# Redesigning a minibinder for a DsrH/TusB family protein

The starting design is an 85-residue minibinder that lays its third strand alongside a strand of the target, a DsrH/TusB family sulfur metabolism protein from Psychrosphaera. Every structure and binding effect here is computed, and none has been measured.

Target sequence: MNQTTLHLIFSPDAWTKAKPLVDVNDQVLLLQDAVYLVAKNDLGHNCKQVFVRQLDMSARNIHPAADYIVIDDTKWVELTTAAHNLISW

Starting binder: PSALERLAEELRRRYAGKAEIRIEPADSPDSHRPRANPEYPYILIFIDLRSGVRQENFMIEEPSPEEAAEVLRSIDEFYAKLARQ

Folding the sequences together gives this model.
């Protein structure tokens, strides 16, 4: 059953490409340099569930805004297991 | 060939010249994703050759016809969206 799509976003440029194709009920996970989007408050609207990887934020000394869900790698495993498809940008 | 392999071959035929199709064990090392749940031992990977964007579906070796059809539809819909960009 393929009901939930998880978008893996690895850079701000990747988000530019992904944004028009992300549905409001999809999940987005910001990884690597994409975590800078949180610091710039520059994600834009559309998606209800936006996650950011804790290790990537810590490595870049970025602190989360209230609207983003910071996750560890255990939660990342849970998200990928629950999502039947993944799209990597 | 398994049902998963037949699905991959159908996708290779449909997307010849447009996408690369791979089947990999879900436990393969990948810096971009953690190891998958053992319930789904395989990943079916669709790579759009123009953009490099990947759609990955966690799979069992023998998906039902309904599961295979659903994956095909998901890939076709996603590719259609990509092609509009």
């Amino acid at each position: 059953m393929n009901q939930t799509t998880l978008h893996l976003i690895f850079s701000p440029d990747a988000w530019t490409k992904a944004k028009p194709l992300v549905d409001v009920n999809d999940q987005v996970l910001l990884l690597q340099d994409a975590v800078y989007l949180v610091a710039k408050n520059d994600l834009g609207h559309n998606c209800k569930q936006v996650f950011v990887r804790q290790l990537d934020m810590s490595a870049r000394n970025i602190h989360p805004a209230a609207d983003y869900i910071v996750i560890d790698d255990t939660k990342w495993v849970e998200l990928t297991t629950a999502a039947h498809n993944l799209i990597s940008w | 060939p398994s049902a998963l392999e037949r699905l991959a071959e159908e996708l290779r035929r449909r997307y010849a010249g447009k996408a690369e199709i791979r089947i990999e064990p879900a436990d393969s090392p990948d810096s971009h994703r953690p190891r998958a749940n053992p319930e789904y031992p395989y990943i079916l990977i669709f790579i759009d050759l123009r953009s490099g964007v990947r759609q990955e579906n966690f799979m069992i070796e023998e998906p039902s016809p309904e599961e295979a059809a659903e994956v095909l539809r998901s890939i076709d819909e996603f590719y259609a969206k990509l092609a509009r960009q």

Binder Arg54, Glu56 and Phe58 form backbone hydrogen bonds with target Ser88, Leu86 and His84, respectively. Nearby, binder Val53 and Phe78 rest against target Trp89. A binder loop places His32 against target Phe10 and Pro34 against target Trp76 and Val77, while the binder's second helix reaches target Met1, Leu21 and Asn85.

Each mutant is compared with the template, the best design so far. Mutations are always in the binder.

## Threonine in place of Arg54

What does threonine do at this position in the third strand? Computed binding stays about level. Both residues make the same backbone bond with target Ser88, which needs no particular side chain. Small contact shifts elsewhere bring no net benefit, and the template keeps arginine.

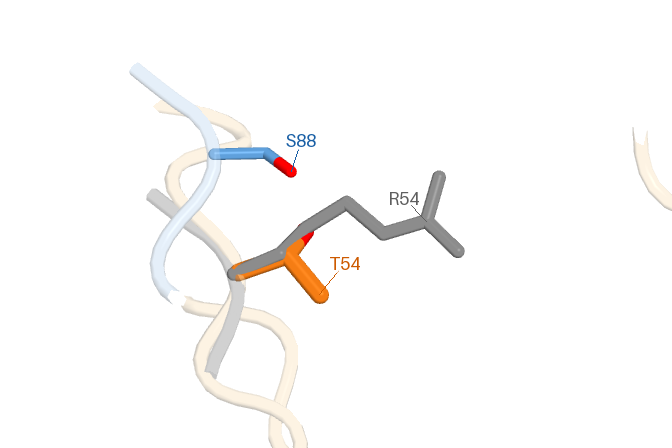
Threonine in place of Arg54 beside target Ser88, with the old side chain gray, the new one orange and the target blue. The close-ups each come from a single predicted structure, whose polar contacts are dashed; the description keeps to bonds found in a majority of the models.

## Methionine, aspartate and asparagine in place of Val53, Arg54 and Glu70

How does the binder respond to two strand mutations and one in the second helix? Computed binding goes down sharply, and the mutant is dropped. The original residues met target Trp89, Ser88 and Met1, respectively. The mutant cannot be placed reliably on the target, so its contacts are unknown, and no single mutation can be blamed.

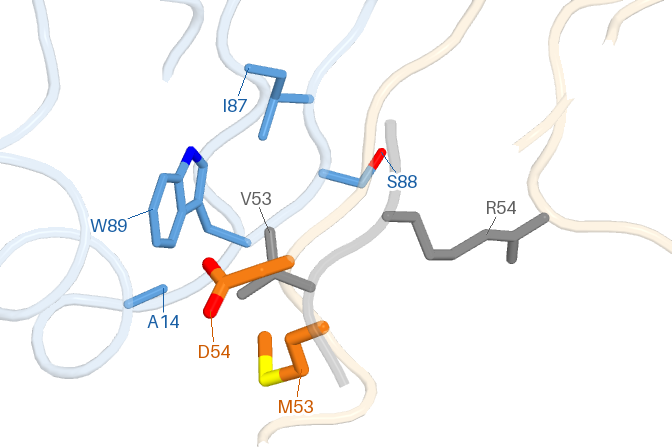
Methionine and aspartate in place of Val53 and Arg54, laid onto the earlier pose near target Ile87, Ser88 and Trp89.

## Lysine in place of Val53

What happens with lysine alone at position 53? By the score, this mutant is far inferior. Valine packed against target Trp89, whereas lysine yields no dependable model of the complex. A long, charged chain is probably a poor substitute for a compact hydrophobic one beside that ring. Valine stays.

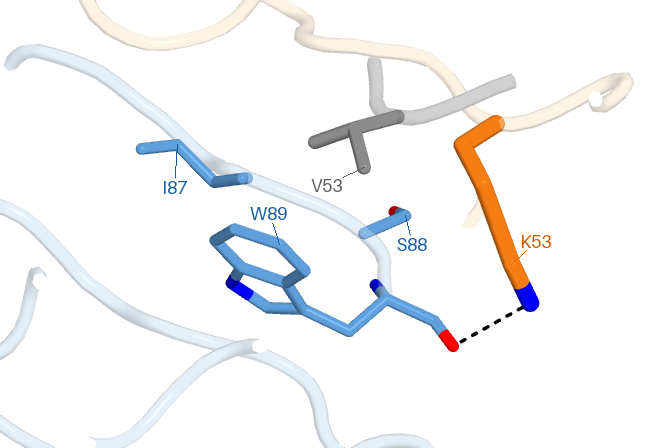
Lysine in place of Val53, near target Ile87, Ser88 and Trp89.

## Asparagine in place of Gln85

How does a shorter amide fare at the binder's C-terminus? Computed binding hardly moves. Asparagine touches target Leu21 as glutamine did, suggesting that either length serves. Binder Phe58 loses its backbone bond to target His84 without evident cost. The template is unchanged.

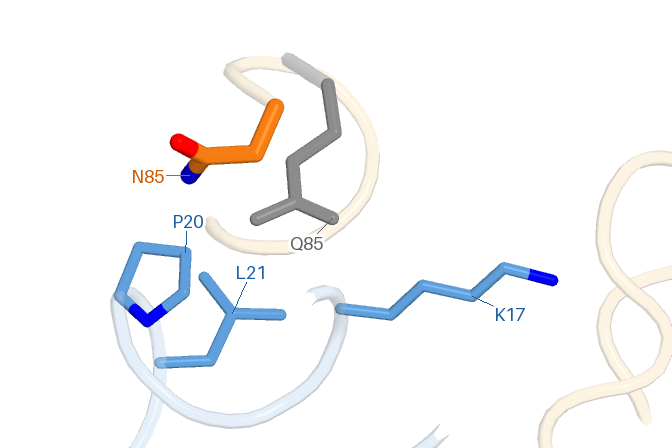
Asparagine in place of Gln85, near target Lys17, Pro20 and Leu21.

## Phenylalanine, threonine and histidine in place of Arg33, Val53 and Glu70

What comes of changing loop, strand and helix together? Computed binding goes down steeply, and these mutations are discarded. Arg33 only grazed target Trp76 and Leu86, while Val53 and Glu70 lay against target Trp89 and Met1. The mutant's placement is too uncertain to read contacts from. Every mutant lacking Val53 has fared badly, although only lysine was tested alone.

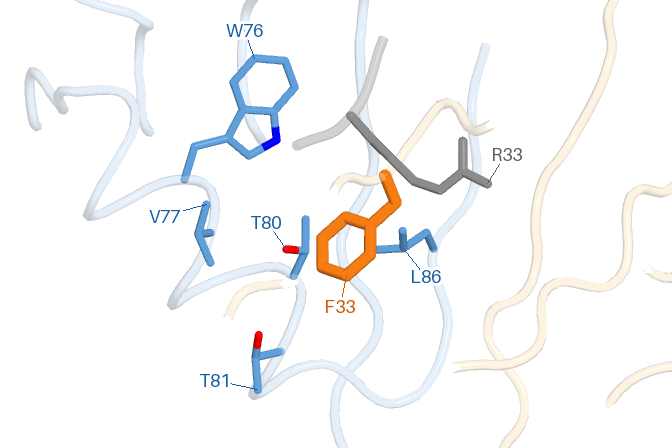
Phenylalanine in place of Arg33, laid onto the earlier pose near target Trp76, Thr80 and Leu86.

## Leucine in place of Pro34

What does leucine do in this loop? Computed binding goes up, and the mutant becomes the template. Leucine keeps proline's packing against target Trp76 and Val77 and adds a hydrogen bond from its backbone to target Thr80. Proline has no backbone NH to donate, and its ring restricts the chain.

Removing it may also let the neighbors settle differently. Binder Arg33 now bonds to the backbone of target Thr80, and binder His32 leaves target Phe10 to pack against and hydrogen-bond with target Ser88.

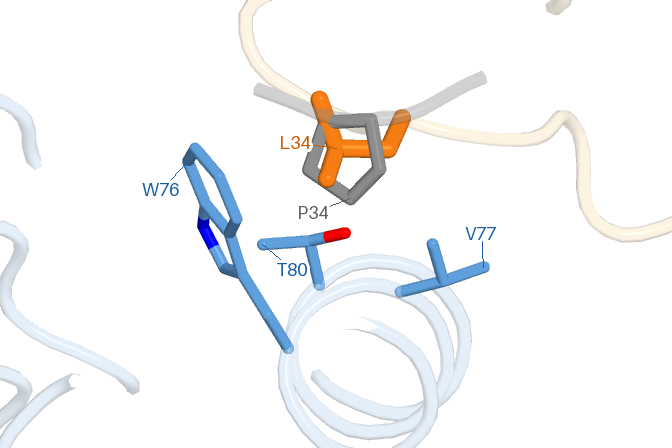
Leucine in place of Pro34, beside target Trp76, Val77 and Thr80.

## Lysine in place of His32

How does lysine compare with histidine in the same loop? The mutant is inferior by the score. Histidine's packing and hydrogen bond at target Ser88 both vanish, and the flexible lysine finds no lasting partner. That loss plausibly explains the decline, and histidine is retained.

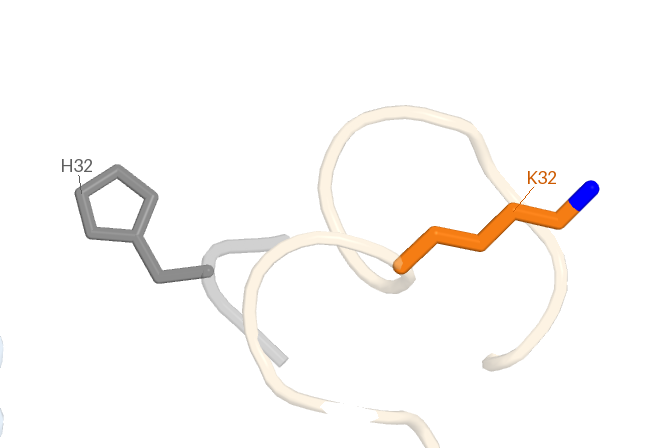
Lysine in place of His32, with the old binder laid onto the new pose and no target residue near enough to draw.

## Threonine in place of Arg33

What about a short polar residue one position along the loop? Computed binding goes down a long way. In this template, arginine bonds to the backbone of target Thr80, Ala83 and His84 and packs on target Thr80 and Leu86. Threonine reaches only Thr80, and binder Leu34 and Arg35 lose their backbone bonds to target Thr80 and Thr81. Arginine, which stays, seems to anchor the whole loop.

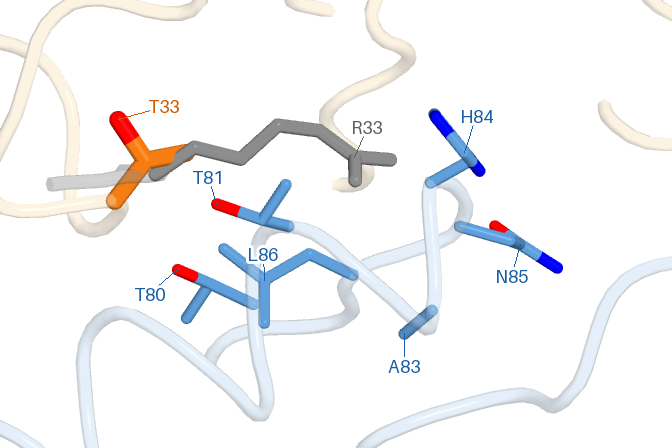
Threonine in place of Arg33, near target Thr80, Ala83, His84 and Leu86.

## Glutamine in place of Arg33

How does a longer, neutral side chain perform there? It is far inferior to the template by the score and is set aside. Glutamine merely brushes target Trp76, and the neighboring loop bonds disappear again. The site likely needs arginine's reach and its guanidinium group, which can donate hydrogen bonds to several backbone carbonyls at once.

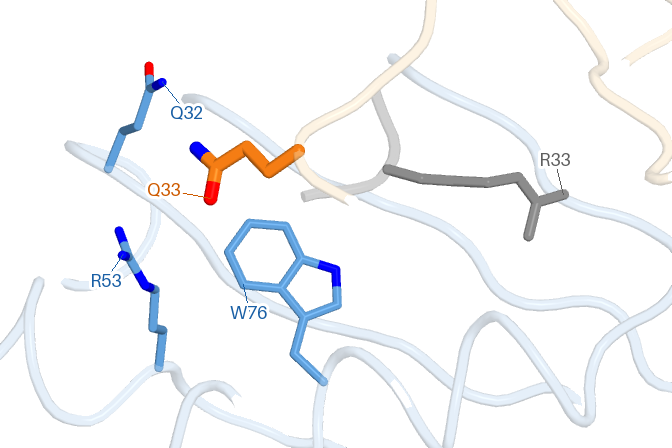
Glutamine in place of Arg33, with the old binder laid onto the new pose, near target Gln32, Arg53 and Trp76.

## Tyrosine in place of His32

What does a larger ring do at position 32? Computed binding goes down, so histidine remains. Tyrosine packs against target Leu8, Phe10 and Ser88 but lacks histidine's hydrogen bond to Ser88. Touching more of the target apparently does not compensate.

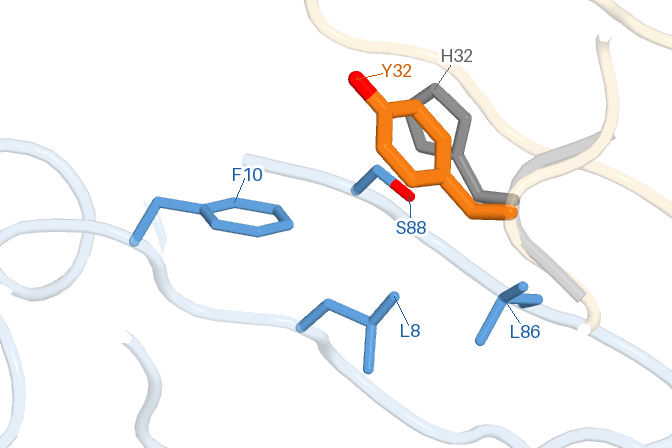
Tyrosine in place of His32, near target Leu8, Phe10 and Ser88.

## Arginine, lysine and leucine in place of His32, Arg33 and Phe58

How do two loop mutations combine with one in the strand? The result is far inferior by the score and is not kept. Neither new loop residue holds a steady contact, so the bonds to target Ser88, Thr80, Ala83 and His84 from those positions are gone. Leucine preserves phenylalanine's backbone bond and packing at target His84, but not its packing on target Thr81 and Ala83. Losing Arg33 is a likely contributor, though this mutant cannot separate the effects.

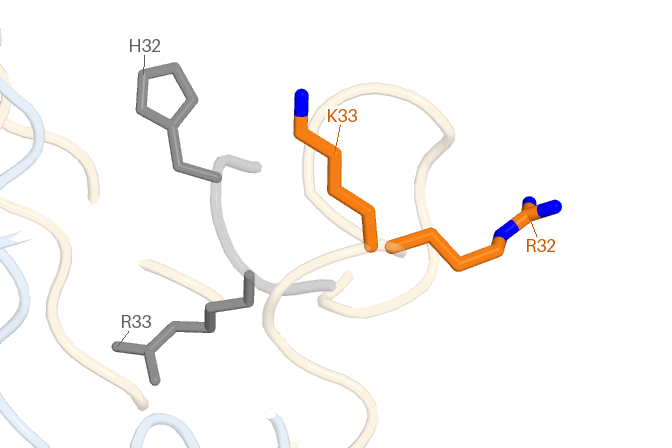
Arginine and lysine in place of His32 and Arg33, with the old binder laid onto the new pose and no target residue within drawing range.

## Threonine in place of His32

What happens with a small hydroxyl side chain here? Computed binding goes down, leaving the template as it is. Threonine keeps the hydrogen bond to target Ser88 but loses the packing. In this template, histidine may be favored because it supplies both.

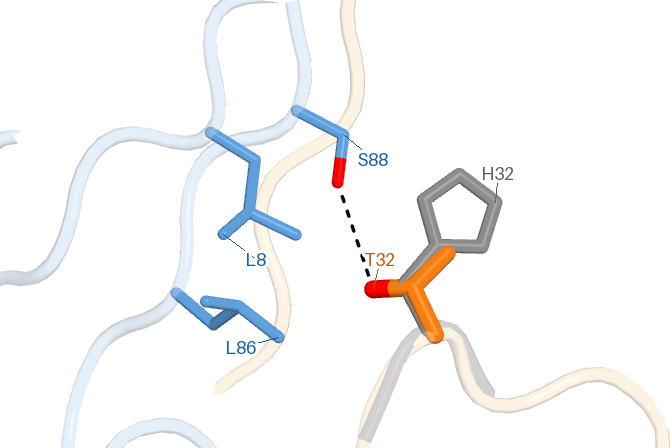
Threonine in place of His32, near target Leu8, Leu86 and Ser88.

## Lysine in place of Glu67

What follows from reversing a charge on the second helix? Mutant and template are about equal by the score. Glutamate scarcely reached target Met1, while lysine hydrogen-bonds to target Gln3. A bond near the target's terminus may be little better than one to water. Glutamate stays.

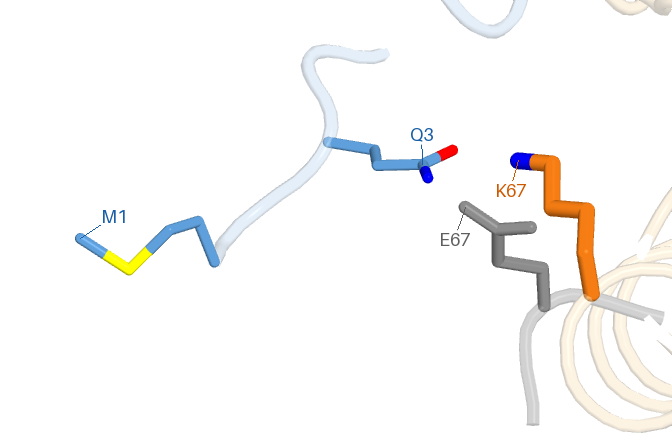
Lysine in place of Glu67, near target Met1 and Gln3.

## Glycine in place of Phe58

What is the effect of removing this strand side chain? Computed binding goes up, giving a new template. Phenylalanine packed on target Thr81, Ala83 and His84 and made a backbone bond to His84, which glycine only skims. Meanwhile binder Arg33 and Asn37 gain bonds to the backbone of target Thr81, and Asn37 packs against it.

Perhaps the ring crowded the loop. However, binder His32, Arg33 and Arg54 each lose some packing, so the contacts do not fully explain the gain.

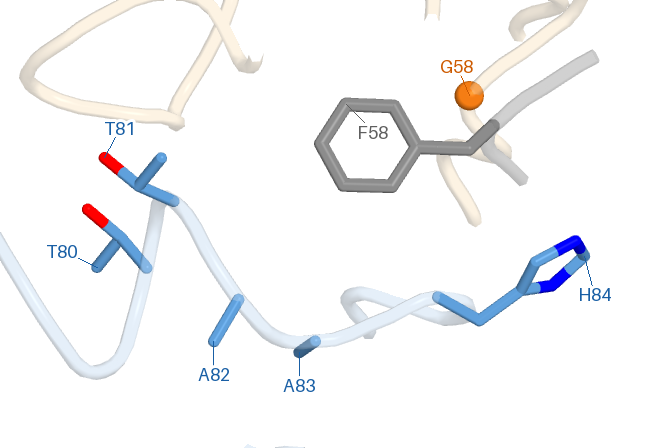
Glycine in place of Phe58, near target Thr81, Ala83 and His84.

## Leucine in place of Gln55

How does a hydrophobic residue fare in the middle of the strand? Computed binding is essentially unchanged. Both side chains pack on target Ile87. Any benefit from leucine may be offset elsewhere, as binder Lys81 loses a salt bridge to target Asp23 and binder Arg33 its bond to target Thr81. Glutamine is kept.

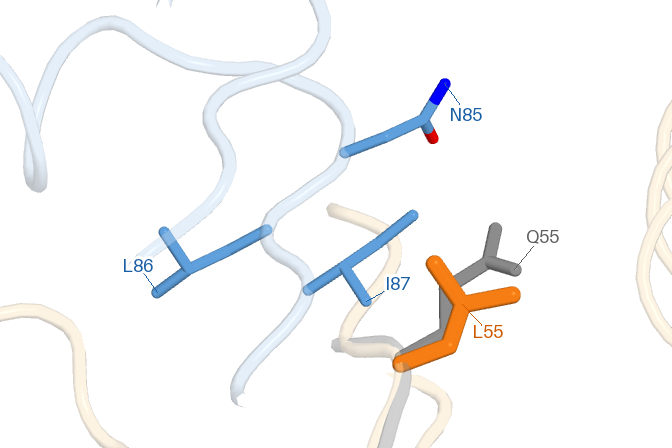
Leucine in place of Gln55, beside target Asn85, Leu86 and Ile87.

## Lysine, leucine and proline in place of His32, Gly58 and Glu70

What do these loop, strand and helix mutations do together? The mutant is superior by the score, and all three are carried forward. Leucine restores the backbone bond and packing at target His84. Lysine gives up histidine's bond to target Ser88 and lies only loosely against the target, while proline has less contact with target Gln3 than glutamate had. Binder Arg33 regains its packing on target Leu86 but loses its bond to target Thr81.

Leucine is a plausible source of the gain, but no mutant isolates it. Lysine alone lowered computed binding in an earlier template, so it may simply be tolerated here.

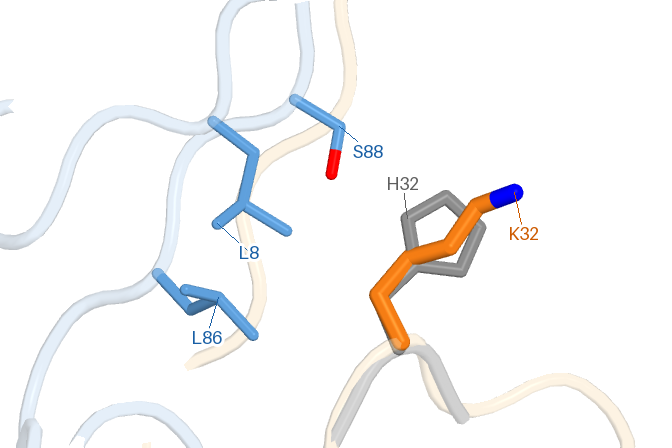
Lysine in place of His32, near target Leu8, Leu86 and Ser88.

## The resulting design

That mutant is the best overall, far superior to the start by the score, and its interface is predicted with confidence. It differs from the start at Lys32, Leu34, Leu58 and Pro70.

Final binder: PSALERLAEELRRRYAGKAEIRIEPADSPDSKRLRANPEYPYILIFIDLRSGVRQENLMIEEPSPEEAAPVLRSIDEFYAKLARQ

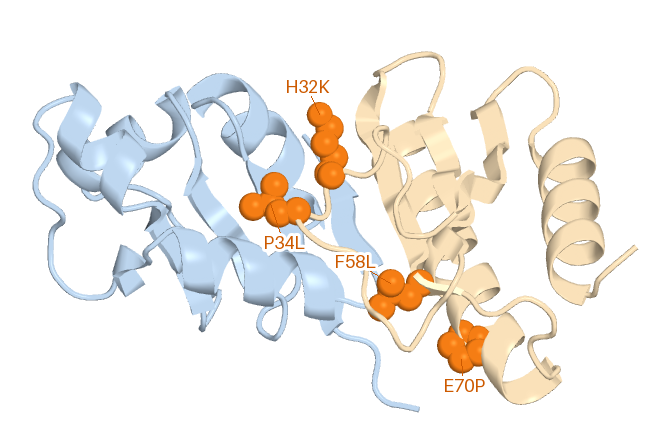
The whole final complex, with the target pale blue, the binder pale orange and side chains that differ from the start as orange spheres.

## What this target wants from a binder

The predictions favor a strand that pairs through its backbone with target His84, Leu86 and Ser88, flanked by hydrophobic packing. In the final model, binder Val53, Phe78 and Leu82 cover target Trp89, and the latter two also meet target Leu21. Binder positions 54, 55, 67 and 85 each tolerate the alternative tried alone.

In the binder's loop, the predictions favor arginine at 33, bonding to the backbone of target Thr80, Ala83 and His84, and leucine at 34, offering a hydrophobic side chain to target Trp76 and Val77 and a backbone bond to target Thr80. Histidine beats each single replacement at 32, although the best design does without it. Position 58 needs no aromatic ring, and both glycine and leucine appear in improved designs.

The computed results argue against proline at binder position 34 and, most strongly, against lysine in place of Val53 or a shorter, neutral residue in place of Arg33.